Interviewer: How does a small protein grip a site that mixes exposed hydrophobic side chains, charges and backbone groups needing hydrogen-bond partners? That is the problem on the natural killer cell antigen CD94.

The target sequence is: MKKRRKLLPVSDCCSCQEKWIGYQCNCYFISDERKTWEESSQLCASHNSSLLQLQNSDELVFMNTNPKFYWMGLSSAKECAAWLWEDGSALSQNLLPLLPTPSPGYCIAYSPRKVTTSELCGIKNHYMCKQRPI

The starting minibinder is: GSFKEEELEELEKELRKIAEEVAKKYGVKIVPPEEGPEYPAIRIDDDSALQWGVKAKSREVFDEFHKELREKFMERIKEFRKRISQ

The two are predicted to dock like this:
Amino acid sequence: MKKRRKLLPVSDCCSCQEKWIGYQCNCYFISDERKTWEESSQLCASHNSSLLQLQNSDELVFMNTNPKFYWMGLSSAKECAAWLWEDGSALSQNLLPLLPTPSPGYCIAYSPRKVTTSELCGIKNHYMCKQRPI
Amino acid sequence: GSFKEEELEELEKELRKIAEEVAKKYGVKIVPPEEGPEYPAIRIDDDSALQWGVKAKSREVFDEFHKELREKFMERIKEFRKRISQ
């Protein structure tokens, strides 16, 4: 009985779950569904991931033909006027230019074309998760 | 959904008129996006946002302008969707 064998190329950091997009040692999930920011955060967490947190301003240029806006892991802090990542770290001054003043209840949606918008966190929007490859 | 190109062109004309009226009310200057220093981007559908450069006398004036602009845009976009779906 003959078994089919497929030789897979060995890569140091390019192994992603089915339906996730691998790029430069990261895996990205692009939702087809629209969810609130909080729901999106929980859905990313259920896949051992988090909402997109950019490492640099060029991170998503490889998909810049995609015009859509996705929830990213940036939301307005409850106690002060600051945009915060899900891990509680502050937004770097040079990472995302010219965001509006943070207001309670607002979250950030990001397009791979380097456009950001501030939206009420309770609206339903597509979302993007990010994780390191397994 | 997303608007078709022809629909976006027509909607943009309507939204530009609103932006000019609100800018006049608050004494702000709308400039090309490259000129900043304020870059309001207002979402219109899943795929599109309109972005301008804005010069305002203060951050407070910009914030008031932006709040009213967003409200009027949302109203007009909703009305426009009803028109093209009928």
């Amino acid at each position: 009985m003959k078994k089919r064998r497929k030789l897979l190329p060995v890569s140091d950091c390019c192994s992603c779950q089915e339906k996730w997009i691998g790029y430069q040692c990261n895996c990205y999930f692009i939702s087809d569904e629209r969810k609130t920011w909080e729901e999106s955060s929980q859905l990313c967490a259920s896949h051992n991931s988090s909402l997109l947190q950019l490492q640099n301003s060029d991170e998503l240029v490889f998909m810049n033909t995609n015009p859509k806006f996705y929830w990213m892991g940036l939301s307005s802090a409850k106690e002060c006027a600051a945009w915060l990542w899900e891990d509680g770290s502050a937004l770097s001054q040079n990472l995302l230019p010219l965001l509006p003043t943070p207001s309670p209840g607002y979250c950030i949606a990001y397009s791979p074309r380097k456009v950001t918008t501030s939206e009420l966190c309770g609206i339903k929007n597509h979302y993007m998760c990010k994780q390191r490859p397994i | 959904g997303s608007f078709k190109e022809e629909e976006l062109e027509e909607l943009e004309k309507e939204l530009r008129k609103i932006a000019e009226e609100v800018a006049k009310k608050y004494g702000v200057k709308i400039v090309p996006p490259e000129e900043g220093p304020e870059y309001p981007a207002i979402r219109i559908d899943d795929d599109s946002a309109l972005q301008w450069g804005v010069k305002a006398k203060s951050r407070e004036v910009f914030d008031e302008f932006h709040k009213e602009l967003r409200e009027k845009f949302m109203e007009r976009i909703k009305e426009f969707r009803k028109r093209i779906s009928q």

Designer: Every structure and binding effect here is a computed estimate that experiments would have to confirm. Replacements are in the binder, and the residues they contact are the target's unless I say otherwise. Each variant builds on the baseline, the best design so far, and displaces it only by improving on it.

Interviewer: Loop residue P37 has no steady contact, and A41, on the binder's second strand, grazes V115, T116 and T117. Which way do P37V and A41L push predicted binding?

Designer: Downward, with no reliable pose. Leucine may crowd the target's strand, though losing proline could also loosen the loop.

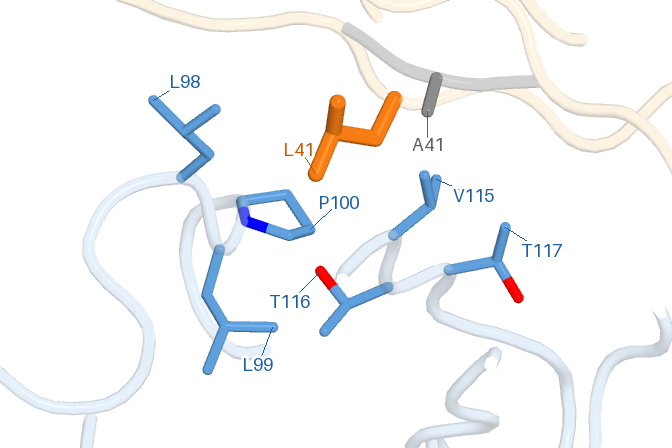
A41L near target V115, T116 and T117, with the old side chain gray, the new orange and the target blue. Dashes in these pictures mark polar contacts in a single prediction; the description keeps to bonds found in a majority of the models.

Interviewer: Loop residue D46 forms a salt bridge with R34 and backbone hydrogen bonding with F69. A49, on the third strand, rests against F69. Are D46N and A49V an improvement?

Designer: No, a large predicted step backward, and the placement becomes uncertain. Asparagine lacks the charge that complements R34, which may matter, but valine could contribute.

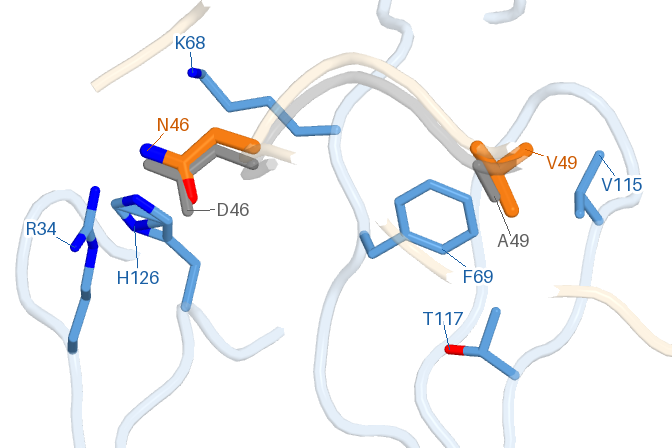
D46N and A49V overlaid on the earlier pose, near target R34 and F69.

Interviewer: In the loops, E34 makes no lasting contact, while D47 touches P67 and forms a salt bridge with K68. Is predicted binding lower or higher after E34D and D47E?

Designer: Higher, so both are kept. D34 remains unengaged, and E47 lies against P67 and K68 without the salt bridge. Its extra length may help, though neither replacement is isolated.

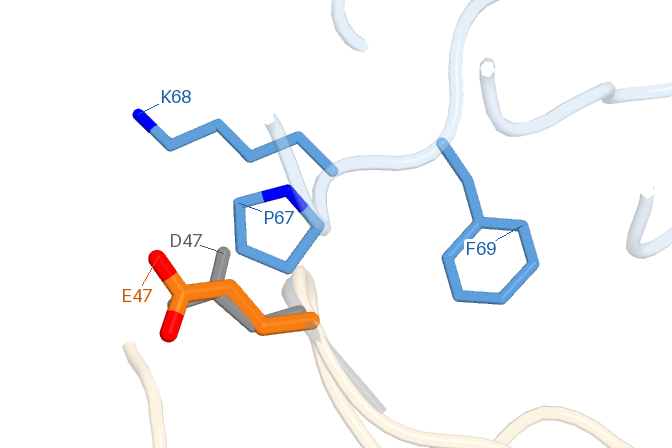
D47E beside target P67 and K68.

Interviewer: D45, on the second strand, brushes F69, and E47 has those two contacts. Is the D45P, E47M variant worse?

Designer: Yes, far worse in prediction, with no dependable pose. Proline lacks a backbone NH and may distort the strand just before the binder's D46.

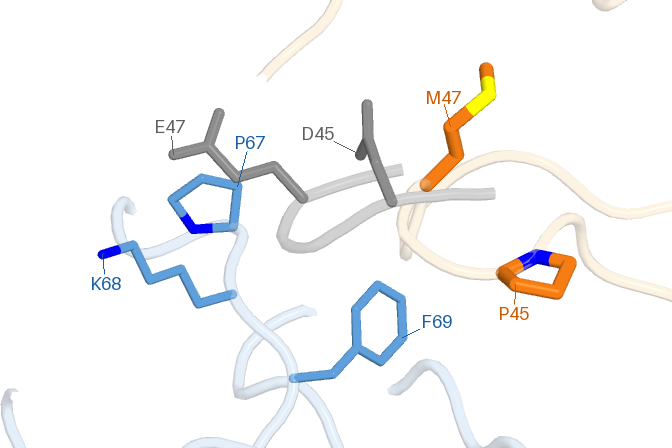
D45P and E47M overlaid on the earlier pose, near target P67, K68 and F69.

Interviewer: On that strand, Y39 hardly reaches L98, and P40 sits against P100. Where do Y39H and P40Q take binding?

Designer: Sharply upward in the model, making a new baseline. The pose shifts: H39 nestles against L98, L99 and P100 and hydrogen-bonds through its backbone to T101, while Q40 has no steady contact. The binder's E38 also bonds to T101, replacing its D63, and A41 settles on T117 and pairs backbones with S118. Removing proline may free the strand to pair, but histidine could share the credit.

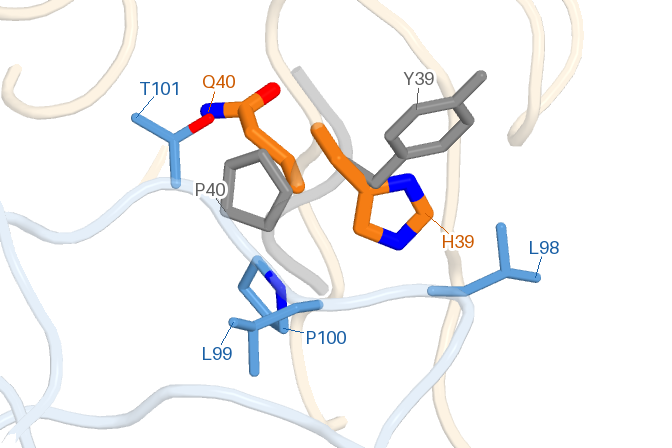
Y39H and P40Q near target L98 through T101, with the old binder overlaid on the new pose.

Interviewer: E47 contacts P67 and K68, and F62, on the second helix, contacts T101. Do E47Y and F62Y improve things?

Designer: Yes, a predicted improvement, and both carry forward. The partners stay the same. Y47 may cover the proline ring and lysine chain more fully, though Y62 could also help.

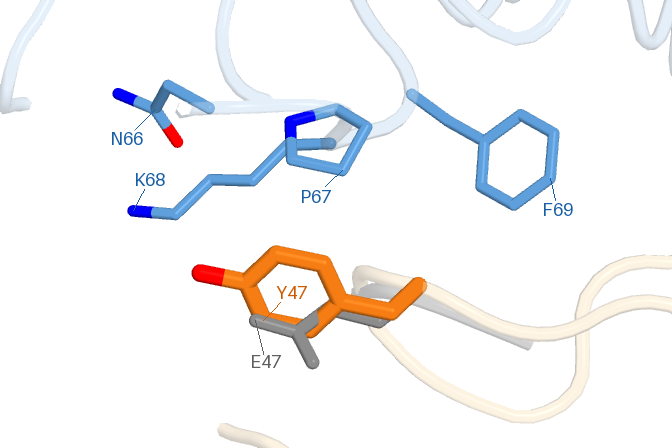
E47Y beside target P67 and K68.

Interviewer: E38, on the second strand, hydrogen-bonds to T101, and helical R59 to the P102 backbone. Lower or higher after E38R and R59K?

Designer: Predicted binding is lower. K59 keeps its bond, but R38 merely leans on T101. Losing glutamate's hydrogen-bond acceptor is a plausible cause.

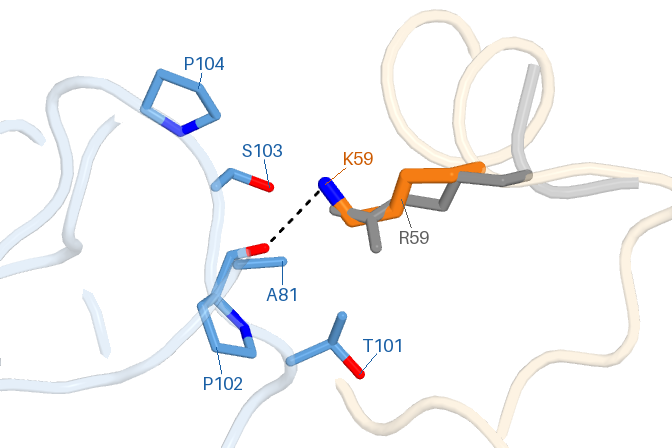
R59K near target P102 and S103.

Interviewer: A41 touches T117 and pairs with S118, while Y47 covers P67 and K68. Is A41Y with Y47Q worse?

Designer: Yes, much worse by prediction. Q47 retains only P67. Y41 reaches L98, P100, T116 and T117, but the S118 pairing disappears, as do the bonds from the binder's R70 to S118. Bulk may wedge the strands apart.

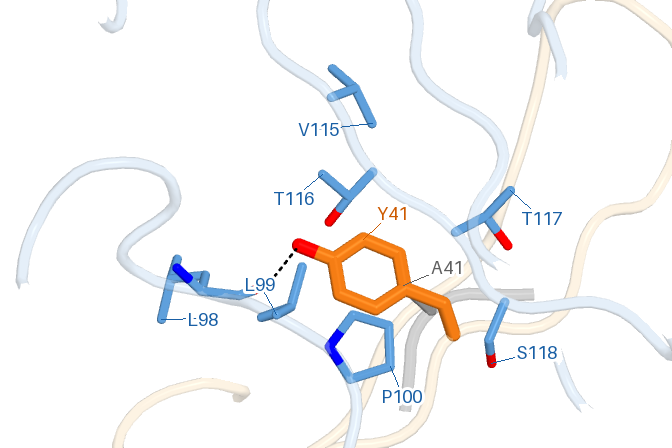
A41Y among target L98, P100 and T116 through S118.

Interviewer: D46 holds R34 and F69, beside Y47 on P67 and K68. Which direction for D46Y and Y47H?

Designer: Steeply downward, as modelled. Y46 keeps the F69 backbone bond but only rests against R34, and H47 loses P67. The binder's A41 also unpairs from S118. A new salt bridge from its R43 to E119 apparently cannot compensate.

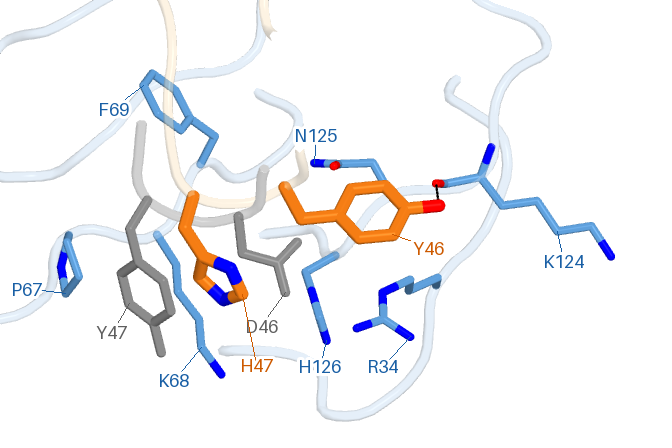
D46Y and Y47H near target R34, P67, K68 and F69.

Interviewer: H39 lies along L98 to P100, bonding to the L98 backbone and T101, and A49 touches F69. Are H39M and A49Y an improvement?

Designer: No, they are predicted to be on par, so the baseline stands. M39 loses the L98 bond but preserves the packing and T101 bonds, while Y49 adds V115. Histidine itself seems dispensable, unless the two effects cancel.

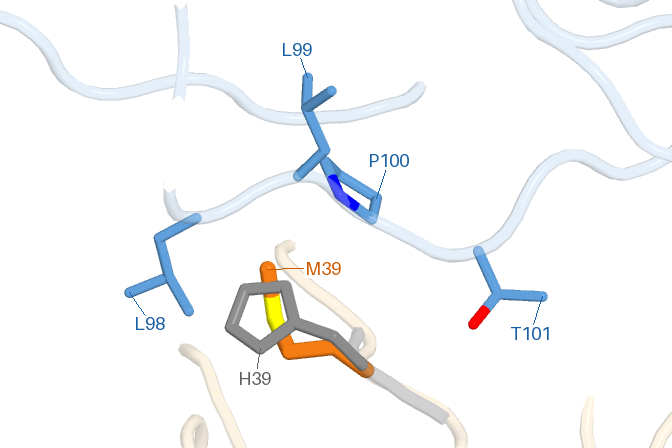
H39M beside target L98 through T101.

Interviewer: E38 bonds to T101, and D45 skims F69. Is binding lower or higher with E38K and D45E?

Designer: Far lower, computationally. E45 still skims F69, while K38 scarcely meets T101. As with arginine, losing the acceptor may hurt, though the contacts hardly explain so large a drop.

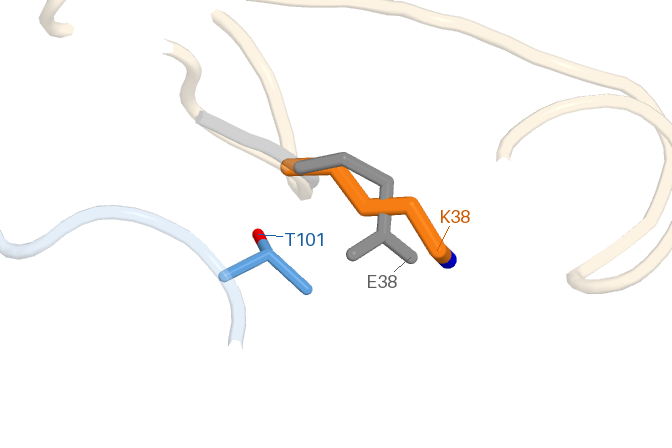
E38K near target T101.

Interviewer: D34 now grazes L98, and A41 sits at T117 and S118. Are D34Q and A41Q worse?

Designer: Yes, the prediction is much worse. Q34 still grazes L98. Q41 touches P100 and bonds to the backbones of L98, T116 and T117, yet the S118 pairing goes, along with one bond from the binder's R70 to S118. Again, size may disturb the strand alignment.

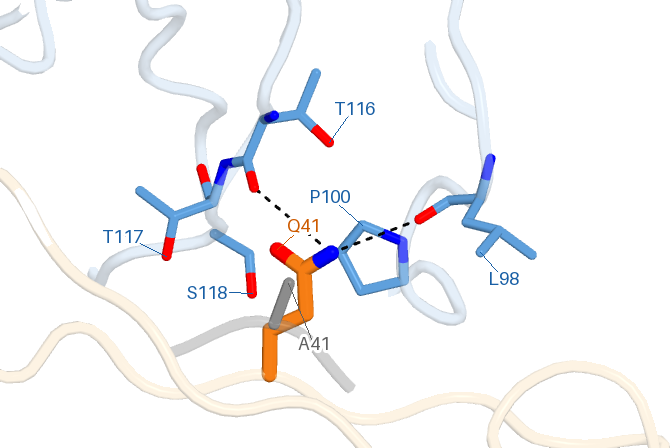
A41Q among target L98, P100 and T116 through S118.

Interviewer: R43, on the second strand, touches F69 and bonds to N125, close to the like-charged R34. Y47 covers P67 and K68. Which way do R43W and Y47W push binding?

Designer: Far downward in prediction, without a trustworthy pose. Two bulky rings may not fit, and the N125 bond may be missed.

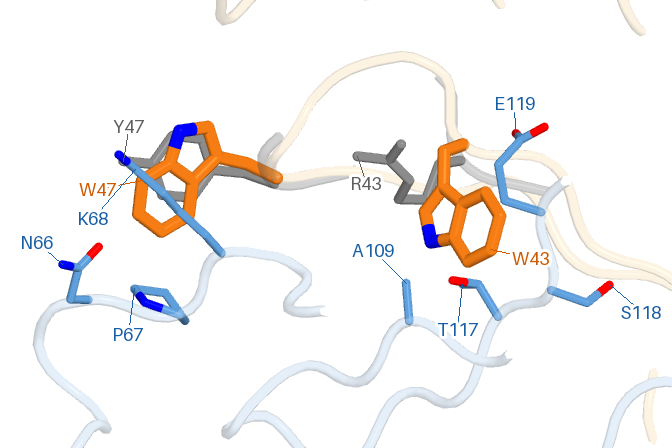
R43W and Y47W overlaid on the earlier pose, near target P67, K68 and T117.

Interviewer: From those same contacts, is R43A with Y47W an improvement?

Designer: No, a large predicted setback. The pose moves, A43 only brushes T117, W47 keeps just P67, and the binder's R70 releases S118. Both variants remove arginine and add W47, so either change could be responsible.

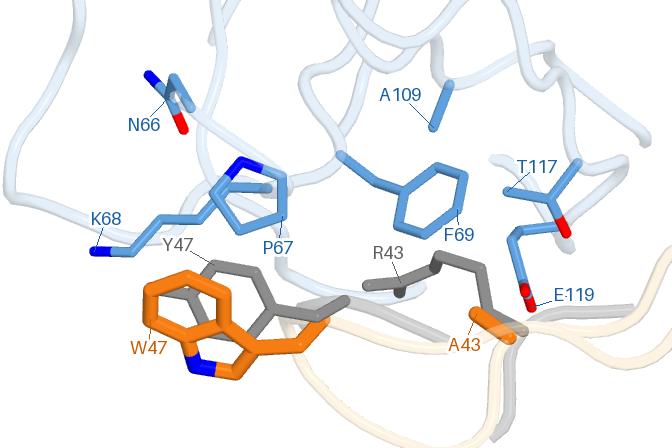
R43A and Y47W near target P67, F69 and T117.

Interviewer: Y47 rests on P67 and K68, and A49 on F69. Lower or higher after Y47N and A49E?

Designer: Much lower in the model, with no settled placement. Asparagine offers less packing surface, and glutamate may put an unpartnered charge against F69.

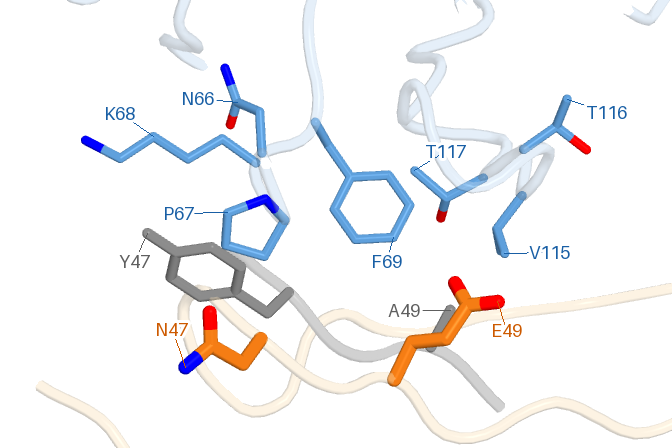
Y47N and A49E overlaid on the earlier pose, near target P67, K68 and F69.

Interviewer: E38 bonds to T101, which Y62 also touches. Is E38K with Y62M worse?

Designer: Yes, far worse as computed. Neither new residue holds a steady contact, and the binder loses bonds from H39 to T101, A41 to S118 and R59 to P102. The two original side chains may together steady this region.

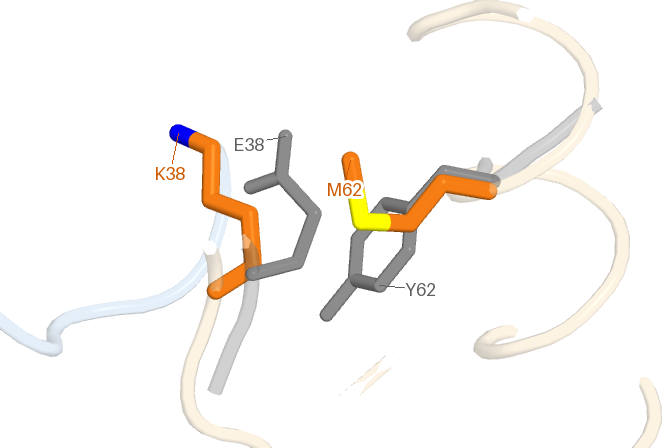
E38K and Y62M, with the old binder overlaid on the new pose and no target residue close enough to draw.

Interviewer: Which design comes out best?

Designer: The one carrying E34D, Y39H, P40Q, D47Y and F62Y, with far better predicted binding than the start and a confidently modelled interface.

Its sequence is: GSFKEEELEELEKELRKIAEEVAKKYGVKIVPPDEGPEHQAIRIDDYSALQWGVKAKSREVYDEFHKELREKFMERIKEFRKRISQ

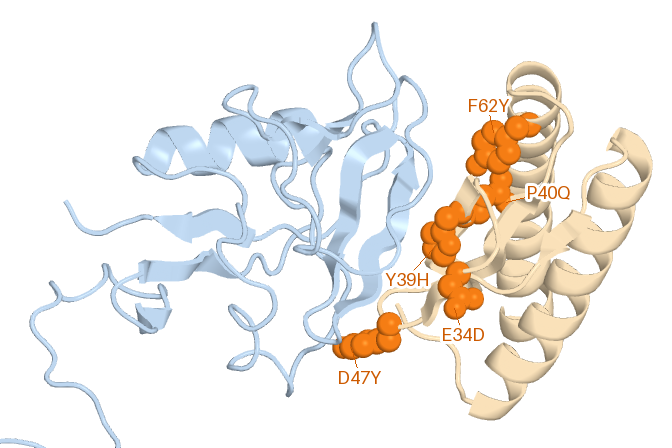
The final complex, with the target pale blue, the binder pale orange and changed side chains as orange spheres.

Interviewer: What does this target want from a binder?

Designer: The predictions favor a strand whose backbone bonds to T101 and S118. On the binder, that goes with an acceptor such as glutamate at 38, histidine or possibly methionine at 39 against L98 to P100, and small alanine at 41. They also favor R43 reaching N125, acidic D46 facing R34, and tyrosine at 47 across P67 and K68. From the helix, R59 bonds to P102, Y62 covers T101, H66 and R70 rest on Y106, and R70 engages S118 and E119.

Since replacements come in pairs, the cautions are inferences: avoid positive charge at 38, bulk at 41, proline at 40 or 45, an uncharged 46, tryptophan at 47 and negative charge at 49. Extra side-chain contacts seem a poor trade for lost backbone pairing.